Minibinder design against a glycerol-3-phosphate responsive antiterminator

The target was a glycerol-3-phosphate responsive antiterminator from Eubacteriales, or possibly one domain of that protein. The binding site spanned a helix near the start of the chain, the loop after it, and a helix and loops near the chain's end. All structures and effects described here were computed, and binding was never measured.

Target sequence: MNQEFVEALERNPVIAAIFDSSDLEEALASPCEVIFLLSGNICELKELIHRVHAAGKKMYIHIDLLEGVANDRSAIQFLKTHFYPDGIITTKAVVAKHAREEGVFVIQRFFLLDSKSYETVRKTVKNGDADAIEILPGILPEIIHQISQCSSVPVIAGGLIRTKKNAMDSLAMGAMGVSTSCKTLWNM

Starting design, an 89-residue helical minibinder: SDDEADQREFLAIRVTNFVERHYEAFGKNPEEARRIIDKLIEGYKNYSPGDLRLLIELYEEVRDELPPEEASRRRMIEYLIRKIEELLQ

The two are predicted to dock like this:
């Protein structure tokens, strides 16, 4: 397990999720130590990562949603050696596997729609196919609890986290962190 | 106020989660436990004095609830409390 990711979330478990560079200044001014970039393009990426690192913070990039970058093994290696992100986020198991083979920290995102998607999460945490997982929606504390009890990797709650209670309920039930685009929660 | 009660609950959850996550290291591997605590303390240096005092109170509650035989875990929580107290000076 990557100790840097866990250590950052122990210092502050609220993750600032941003969709474009206009939100970065506010995220950097907040107590959040971890930032998720959930939209963007390769032209701005190097500067965004530089600003995050200059502030002593960590940035994880949703590669599936990054304009101008493929998500094959070569693209992952290119990001690692030229941009130095702290890790990547993907919904795709094959991308997560490539990232781990290249030594890139990977967070795999899961949308919990039914019993089948739940069992896929359990298999992923059992097989060690990702370095961390994110569960959406992030407002299902009982499900967070069940997954956290069988997971050897950090579990992140994301999606629909809009109140302090939403965040605290998932953290209390075993989430290592909570991802939110709600700026008032970044200052918790 | 509600904001102050929420802040206390938030910090309490984080204190509880941190101690539980590292329960084995605190009992069996004091060098690893100190390393883990030192990394946490790096984040606390930017906290307000009020939040630091709340953290001390919360860690004291966890320490005081430990079974008598958990001397190593008690010592590690005491180390953590001392590191927070140093930030207040």
């Amino acid at each position: 397990m990557n100790q840097e990711f866990v250590e950052a979330l122990e210092r502050n478990p609220v993750i600032a999720a941003i969709f474009d560079s206009s939100d970065l200044e506010e995220a950097l001014a907040s107590p959040c130590e971890v930032i998720f970039l959930l939209s963007g393009n390769i032209c701005e990426l190097k500067e965004l990562i530089h600003r995050v690192h200059a502030a002593g913070k960590k940035m994880y990039i949703h590669i599936d949603l990054l304009e101008g970058v493929a998500n094959d093994r070569s693209a992952i290696q290119f990001l690692k050696t030229h941009f130095y992100p702290d890790g990547i986020i993907t919904t795709k198991a094959v991308v997560a596997k490539h990232a781990r083979e290249e030594g890139v920290f990977v967070i795999q995102r899961f949308f919990l729609l039914d019993s089948k998607s739940y069992e896929t999460v359990r298999k992923t945490v059992k097989n060690g196919d990702a370095d961390a997982i994110e569960i959406l929606p992030g407002i299902l504390p009982e499900i967070i609890h069940q997954i956290s009890q069988c997971s050897s990797v950090p579990v992140i709650a994301g999606g629909l986290i809009r109140t302090k209670k939403n965040a605290m309920d998932s953290l209390a039930m075993g989430a290592m962190g909570v991802s939110t685009s709600c700026k008032t929660l970044w200052n918790m | 106020s509600d904001d102050e009660a929420d802040q206390r609950e938030f910090l309490a959850i984080r204190v509880t989660n941190f101690v539980e996550r590292h329960y084995e290291a605190f009992g069996k591997n004091p060098e690893e436990a100190r390393r883990i605590i030192d990394k946490l303390i790096e984040g606390y240096k930017n906290y307000s004095p009020g939040d630091l005092r709340l953290l001390i109170e919360l860690y004291e509650e966890v320490r005081d609830e430990l079974p008598p035989e958990e001397a190593s875990r008690r010592r590690m929580i005491e180390y953590l409390i001392r590191k927070i107290e140093e930030l207040l000076q």

The binder's first helix made most of the starting contacts. Its Phe10 and Ile13 lay on a nonpolar target patch around Met168 and Leu171, while its Phe18, Arg21 and His22 gathered around the target's Glu10. Below, mutations always refer to the binder, and each variant is compared with the working design, the best one up to that point.

Arg14→Met was predicted to boost binding. In the first helix, the arginine had hydrogen-bonded to the backbone of target Arg11 and rested against Pro13. Methionine gave up the bond but kept the proline contact, and the binder's Leu40 now reached Arg11. An uncharged, flexible side chain probably suited a spot between a proline ring and a positive residue. This variant became the working design.

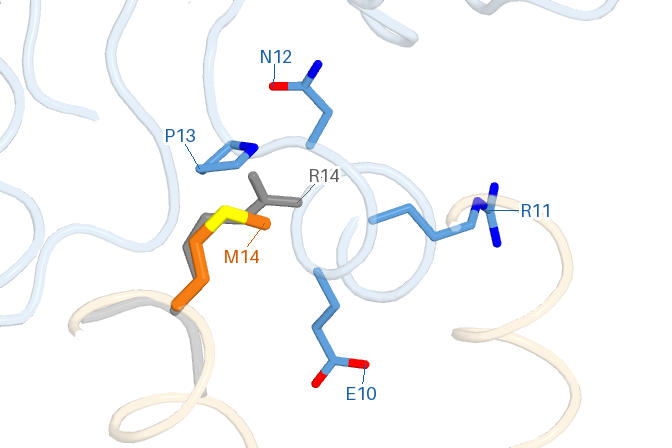
Arg14→Met beside target Glu10, Arg11, Asn12 and Pro13, with the old side chain in gray, the new one in orange and target residues in blue. The close-ups each come from a single predicted structure, whose polar contacts are dashed; the text goes by what most predictions agree on, which may be fewer bonds.

Glu4→Asp, Glu20→Arg and Leu54→Val together left predicted binding about the same. None of these helical positions held a steady target contact before or after. The backbone of binder Lys39 gained a hydrogen bond to target Arg11, to no evident benefit, and the working design stayed as it was.

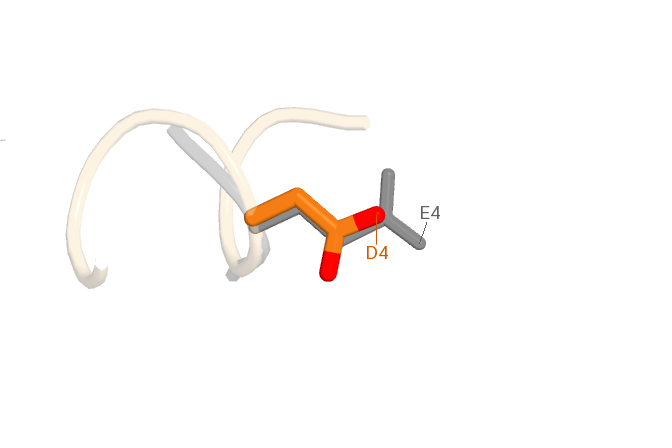
Glu4→Asp, with no target residue close enough to draw.

Asn17→Leu with Arg21→Met was predicted to diminish binding severely. In the first helix, Asn17 had hydrogen-bonded to the backbone of target Leu171, and Arg21 had formed a salt bridge with Glu10 while lying against Met176. The variant could not be placed reliably on the target and was discarded. Neither nonpolar replacement can make those polar bonds, which may explain the result, though their separate effects are unknown.

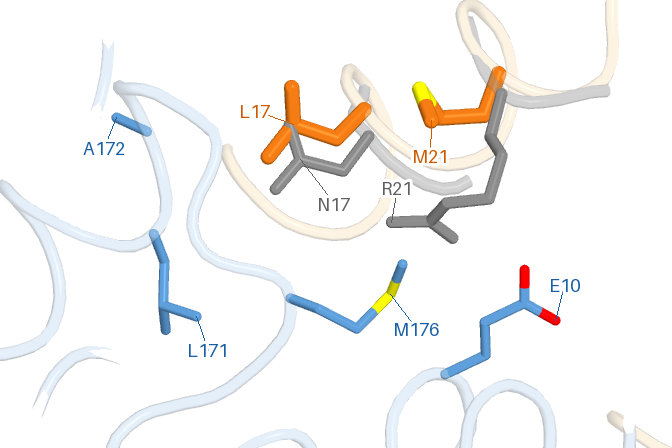
Arg21→Met and Asn17→Leu, laid onto the earlier design's pose, with target Glu10, Leu171, Ala172 and Met176.

Gln7→Arg and Glu9→Arg were together predicted to boost binding. Early in the first helix, Gln7 had only grazed target Met188, whereas Arg7 hydrogen-bonded to its backbone. Arg9 kept the glutamate's packing on Met168 and added a salt bridge to Asp169, plausibly turning repulsion into attraction. The binder's Asp3 also paired with target Lys164, and its Asp6 reached Met168. Both arginines entered the working design.

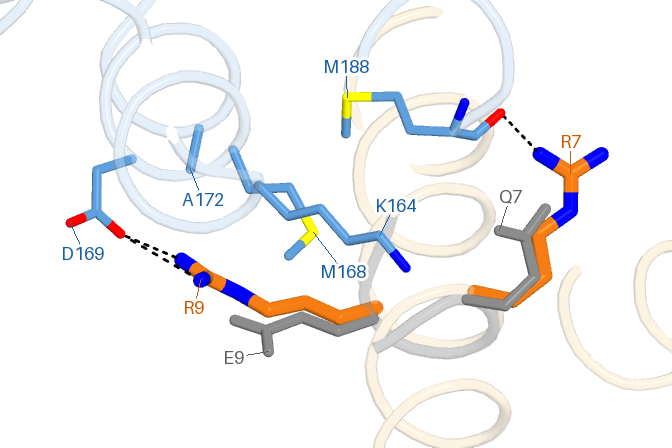
Glu9→Arg and Gln7→Arg with target Lys164, Met168, Asp169, Ala172 and Met188.

Pro67→Gly made no appreciable difference to predicted binding. Neither residue at this loop position had a steady contact with the target. A salt bridge appeared between binder Lys39 and target Glu7, but the mutation was not kept.

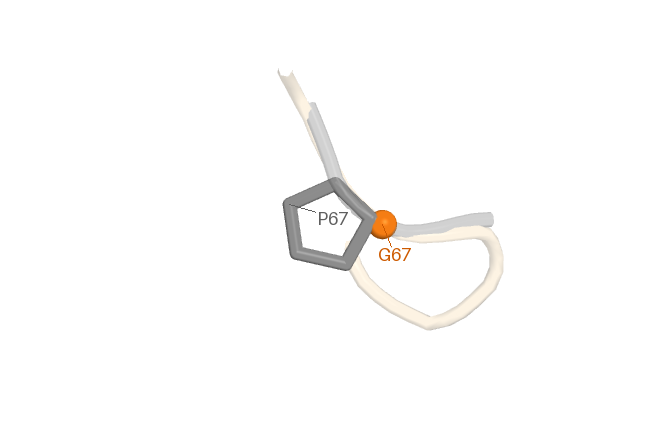
Pro67→Gly, with no target residue within drawing range.

With Glu70→Asp, predicted binding was essentially unchanged. The mutation shortened an acidic loop side chain that did not engage the target in either form, and Glu70 was retained.

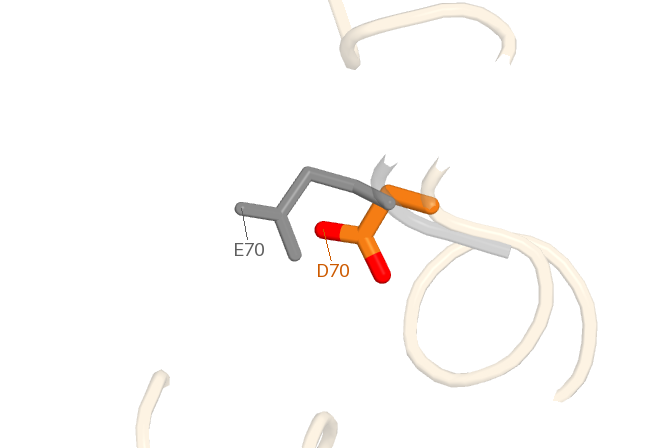
Glu70→Asp, with no target residue near enough to show.

The combination of Arg9→Ile, Asn17→Gln and Tyr47→Phe was predicted to diminish binding sharply. Ile9 still lay on target Met168 but could not pair with Asp169, and binder Asp6 lost its hold on Met168. The longer Gln17 bonded to the backbone of Ala172 instead of Leu171. In a binder loop, Phe47 lacked the hydroxyl that had bonded to the backbone of target Arg11. Any of these changes could have contributed, and none was adopted.

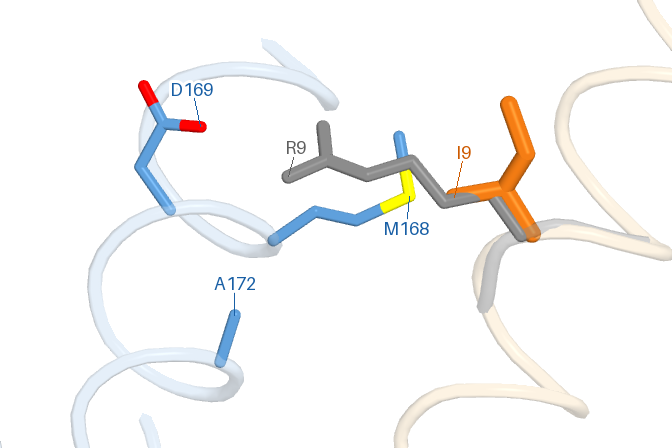
Arg9→Ile with target Met168, Asp169 and Ala172.

A large drop in binding was predicted for Arg9→Ile combined with Phe18→Lys and Leu40→Asn. The bridge to target Asp169 was again missing. Phe18 had packed against target Glu10, and Leu40, in the second helix, against both Glu10 and Arg11; their polar replacements merely brushed Glu10. Lysine formed no salt bridge there, suggesting that position 18 served better as a packing surface. Binder Lys39 paired with target Glu7, but the variant was set aside.

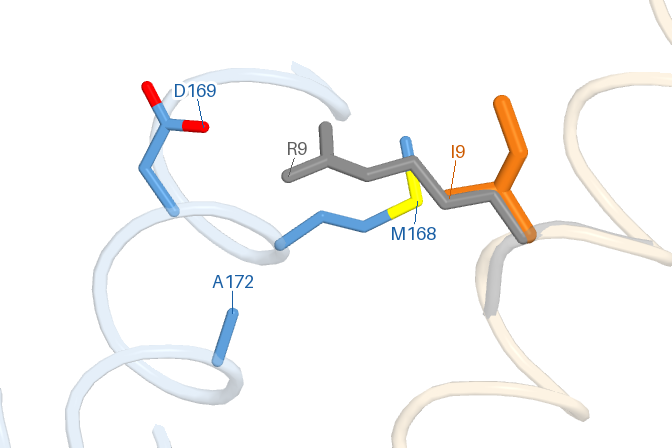
Arg9→Ile beside target Met168, Asp169 and Ala172.

Ala25→Leu, Asp38→Met and Glu78→Asp were jointly predicted to boost binding. These positions, in the first, second and fourth helices, had no steady target contact before or after. The backbone of binder Lys39 gained a hydrogen bond to target Arg11, but that bond had appeared earlier without benefit, so the contacts do not explain the gain. All three mutations were carried into the working design.

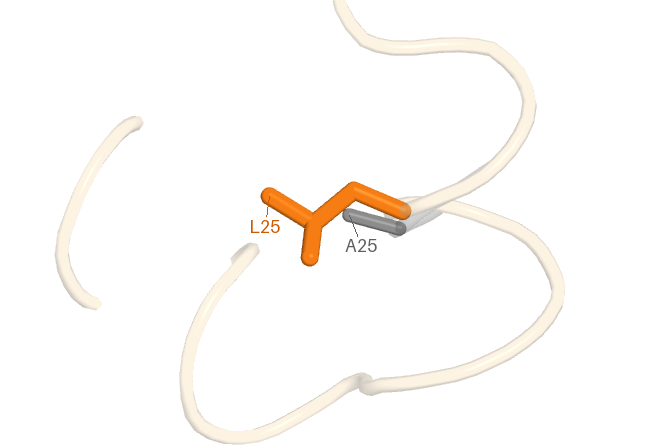
Ala25→Leu, with no target residue close enough to draw.

Arg74→Lys had little effect on predicted binding. It exchanged one positive side chain for another in the fourth helix, with no steady target contact either way, and was not kept.

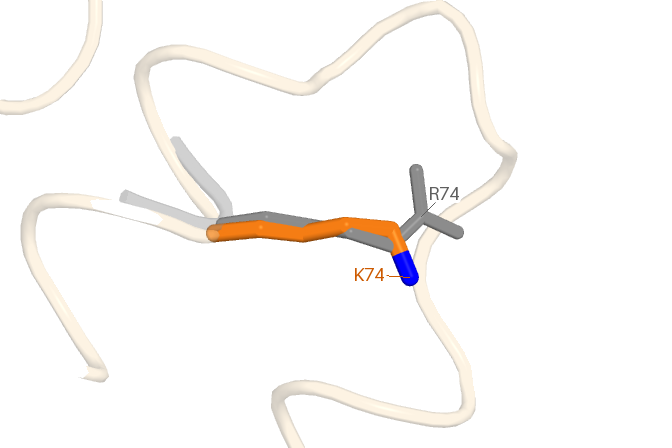
Arg74→Lys, with no target residue within drawing range.

Glu24→Val with Lys45→Pro was predicted to diminish binding. Neither position engaged the target, yet the binder's Arg21 and His22 both lost their packing against target Glu10. Valine and especially proline are poor helix formers, so they may have shifted the first and second helices. The working design was unchanged.

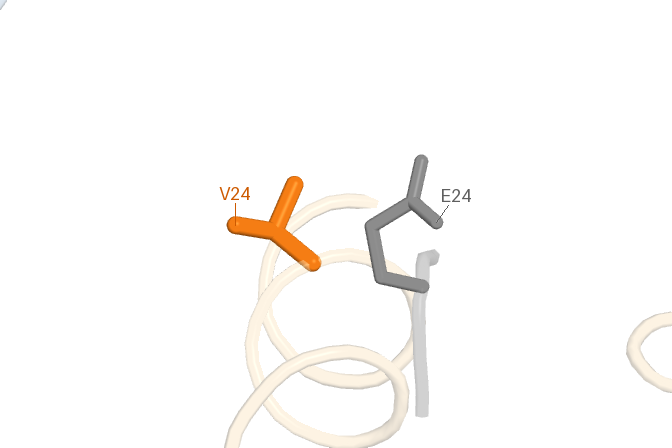
Glu24→Val, with no target residue near enough to show.

On its own, Phe18→Met was predicted to diminish binding. The phenylalanine ring had packed against target Glu10, which methionine hardly reached. Since lysine had lost the same contact, the position seems to need a broad, rigid ring more than a flexible chain, even a nonpolar one. Phe18 stayed.

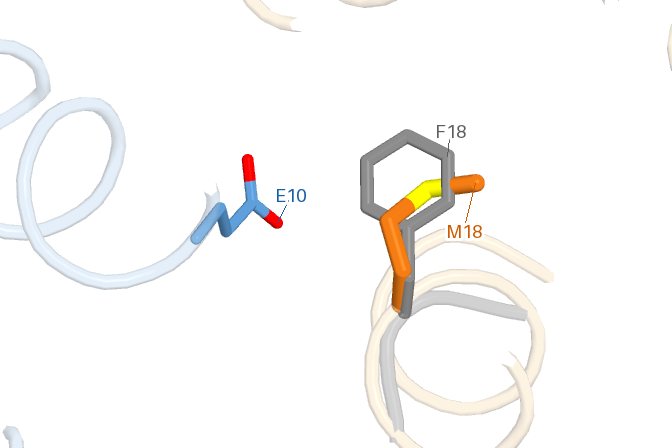
Phe18→Met with target Glu10.

Binding was predicted to fall with Asp2→Gln, Thr16→Ile and Ile41→Met. None of these positions in the first two helices made a steady target contact in either form. Binder Tyr47, whose hydrogen bond to the backbone of target Arg11 had lapsed in the working design, regained it. The contacts leave the loss unexplained, and the variant was dropped.

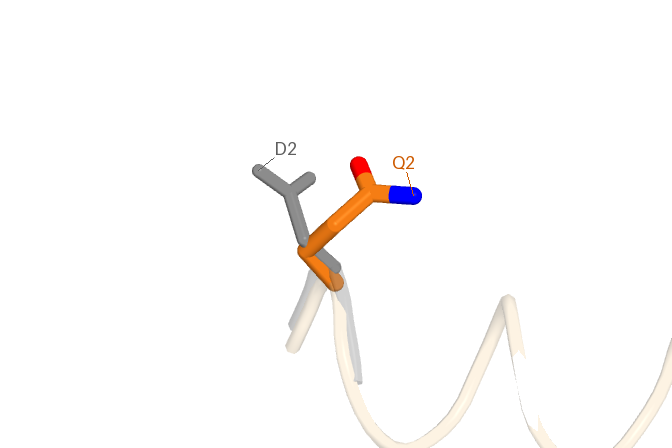
Asp2→Gln, with no target residue close enough to draw.

Arg7→Glu, Arg9→Glu and Ile13→Ala were predicted to diminish binding drastically. No dependable arrangement of the complex emerged. The mutations removed the side chains that had bonded to target Met188 and Asp169, and cut back the isoleucine that had covered Met168, Leu171 and Ala172. The starting design had bound in the model with Glu9, so that residue alone probably did not account for the collapse. None of the mutations was retained.

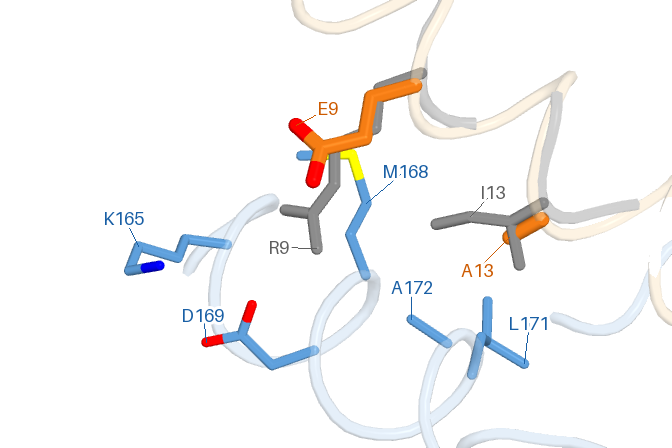
Ile13→Ala and Arg9→Glu, laid onto the earlier design's pose, with target Lys165, Met168, Asp169, Leu171 and Ala172.

Arg9→Ala paired with Glu32→Ile was predicted to diminish binding. Alanine could not bridge to target Asp169 and scarcely met Met168, which binder Asp6 also stopped packing against. In the second helix, Ile32 lost the glutamate's faint contact with target Gln3. Binder Tyr47 recovered its bond to Arg11, but the losses around position 9 likely outweighed that, and the pair was rejected.

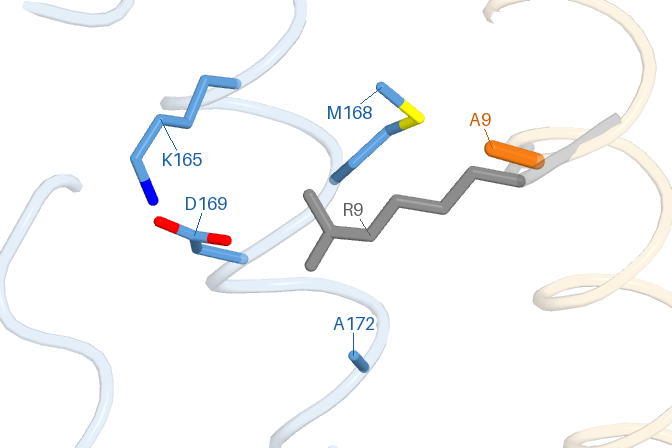
Arg9→Ala with target Lys165, Met168, Asp169 and Ala172.

For Asp3→Val with His22→Tyr, the prediction was diminished binding. At the start of the first helix, valine gave up the aspartate's salt bridge to target Lys164. Tyr22 preserved both the hydrogen bond and the packing that histidine had made with target Glu10. The lost charge pair was therefore the likelier cause, although neither mutation was tested alone. Neither was kept.

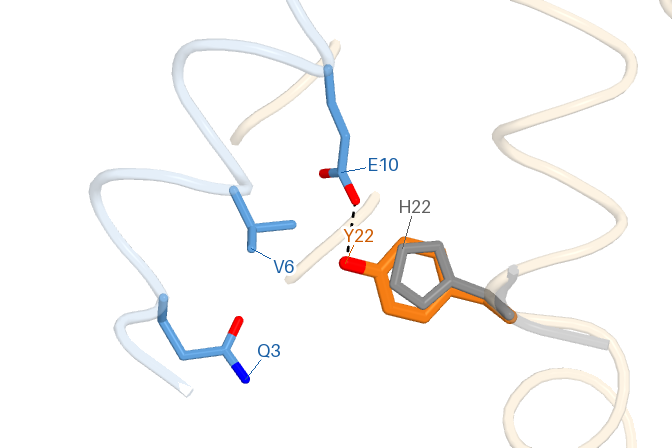
His22→Tyr with target Gln3, Val6 and Glu10.

Glu32→Trp, Leu40→Met and Tyr47→Phe were together predicted to diminish binding. Leu40 by now only skimmed target Glu10 and Arg11, and methionine restored packing on both. However, Trp32 and Phe47 lost light contacts with target Gln3 and Arg11, respectively. Binder Lys39 traded its backbone bond to Arg11 for a salt bridge to Glu7. These mixed changes pointed to no single cause, and the working design stood.

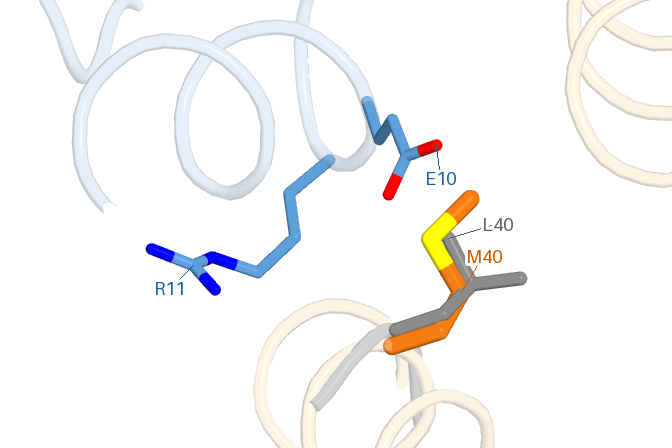
Leu40→Met with target Glu10 and Arg11.

The best design overall carried Gln7→Arg, Glu9→Arg, Arg14→Met, Ala25→Leu, Asp38→Met and Glu78→Asp. It was predicted to bind far better than the starting design, with a confidently modelled interface.

Final sequence: SDDEADRRRFLAIMVTNFVERHYELFGKNPEEARRIIMKLIEGYKNYSPGDLRLLIELYEEVRDELPPEEASRRRMIDYLIRKIEELLQ

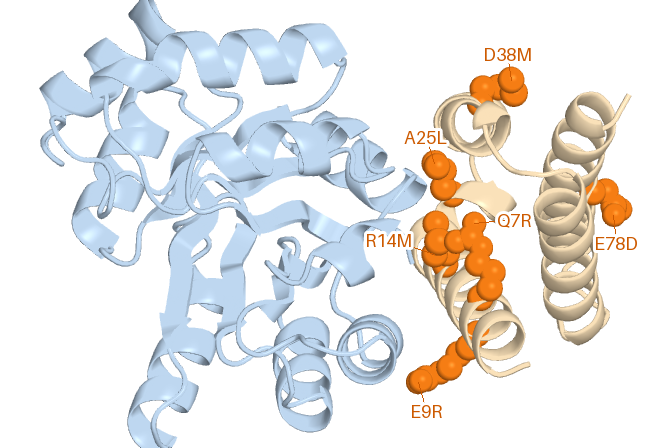
The whole final complex, with the target in pale blue, the binder in pale orange and the side chains that differ from the start as orange spheres.

The predictions favored a binder whose first helix laid nonpolar side chains across the target's Pro13, Met168, Leu171 and Ala172. The binder's Phe10 and Ile13 formed this core, although Phe10 was never varied and Ile13 never alone. Single mutations gave the clearest guidance: methionine was preferred to arginine at binder position 14, against target Pro13, and phenylalanine to methionine at position 18, against target Glu10.

Around that core, the predictions favored matched polar partners, on evidence from combined mutations. Binder Asp3 paired with target Lys164, Arg9 with Asp169, and Arg21 with Glu10, which also took a hydrogen bond from position 22 as either histidine or tyrosine. Binder Arg7 and Asn17 bonded to the target backbone at Met188 and Leu171. From the second helix, Arg35 formed a salt bridge to target Glu7, and Lys39 contacted Glu7 and Arg11.

The changes to avoid, by these predictions, were removing the positive charge at binder position 9 or the negative charge at 3, replacing the ring at 18 with a flexible chain, making 17 and 21 nonpolar together, and shrinking 13 while turning 7 and 9 acidic. Helix-disrupting residues also deserved caution, even at positions that made no contact with the target.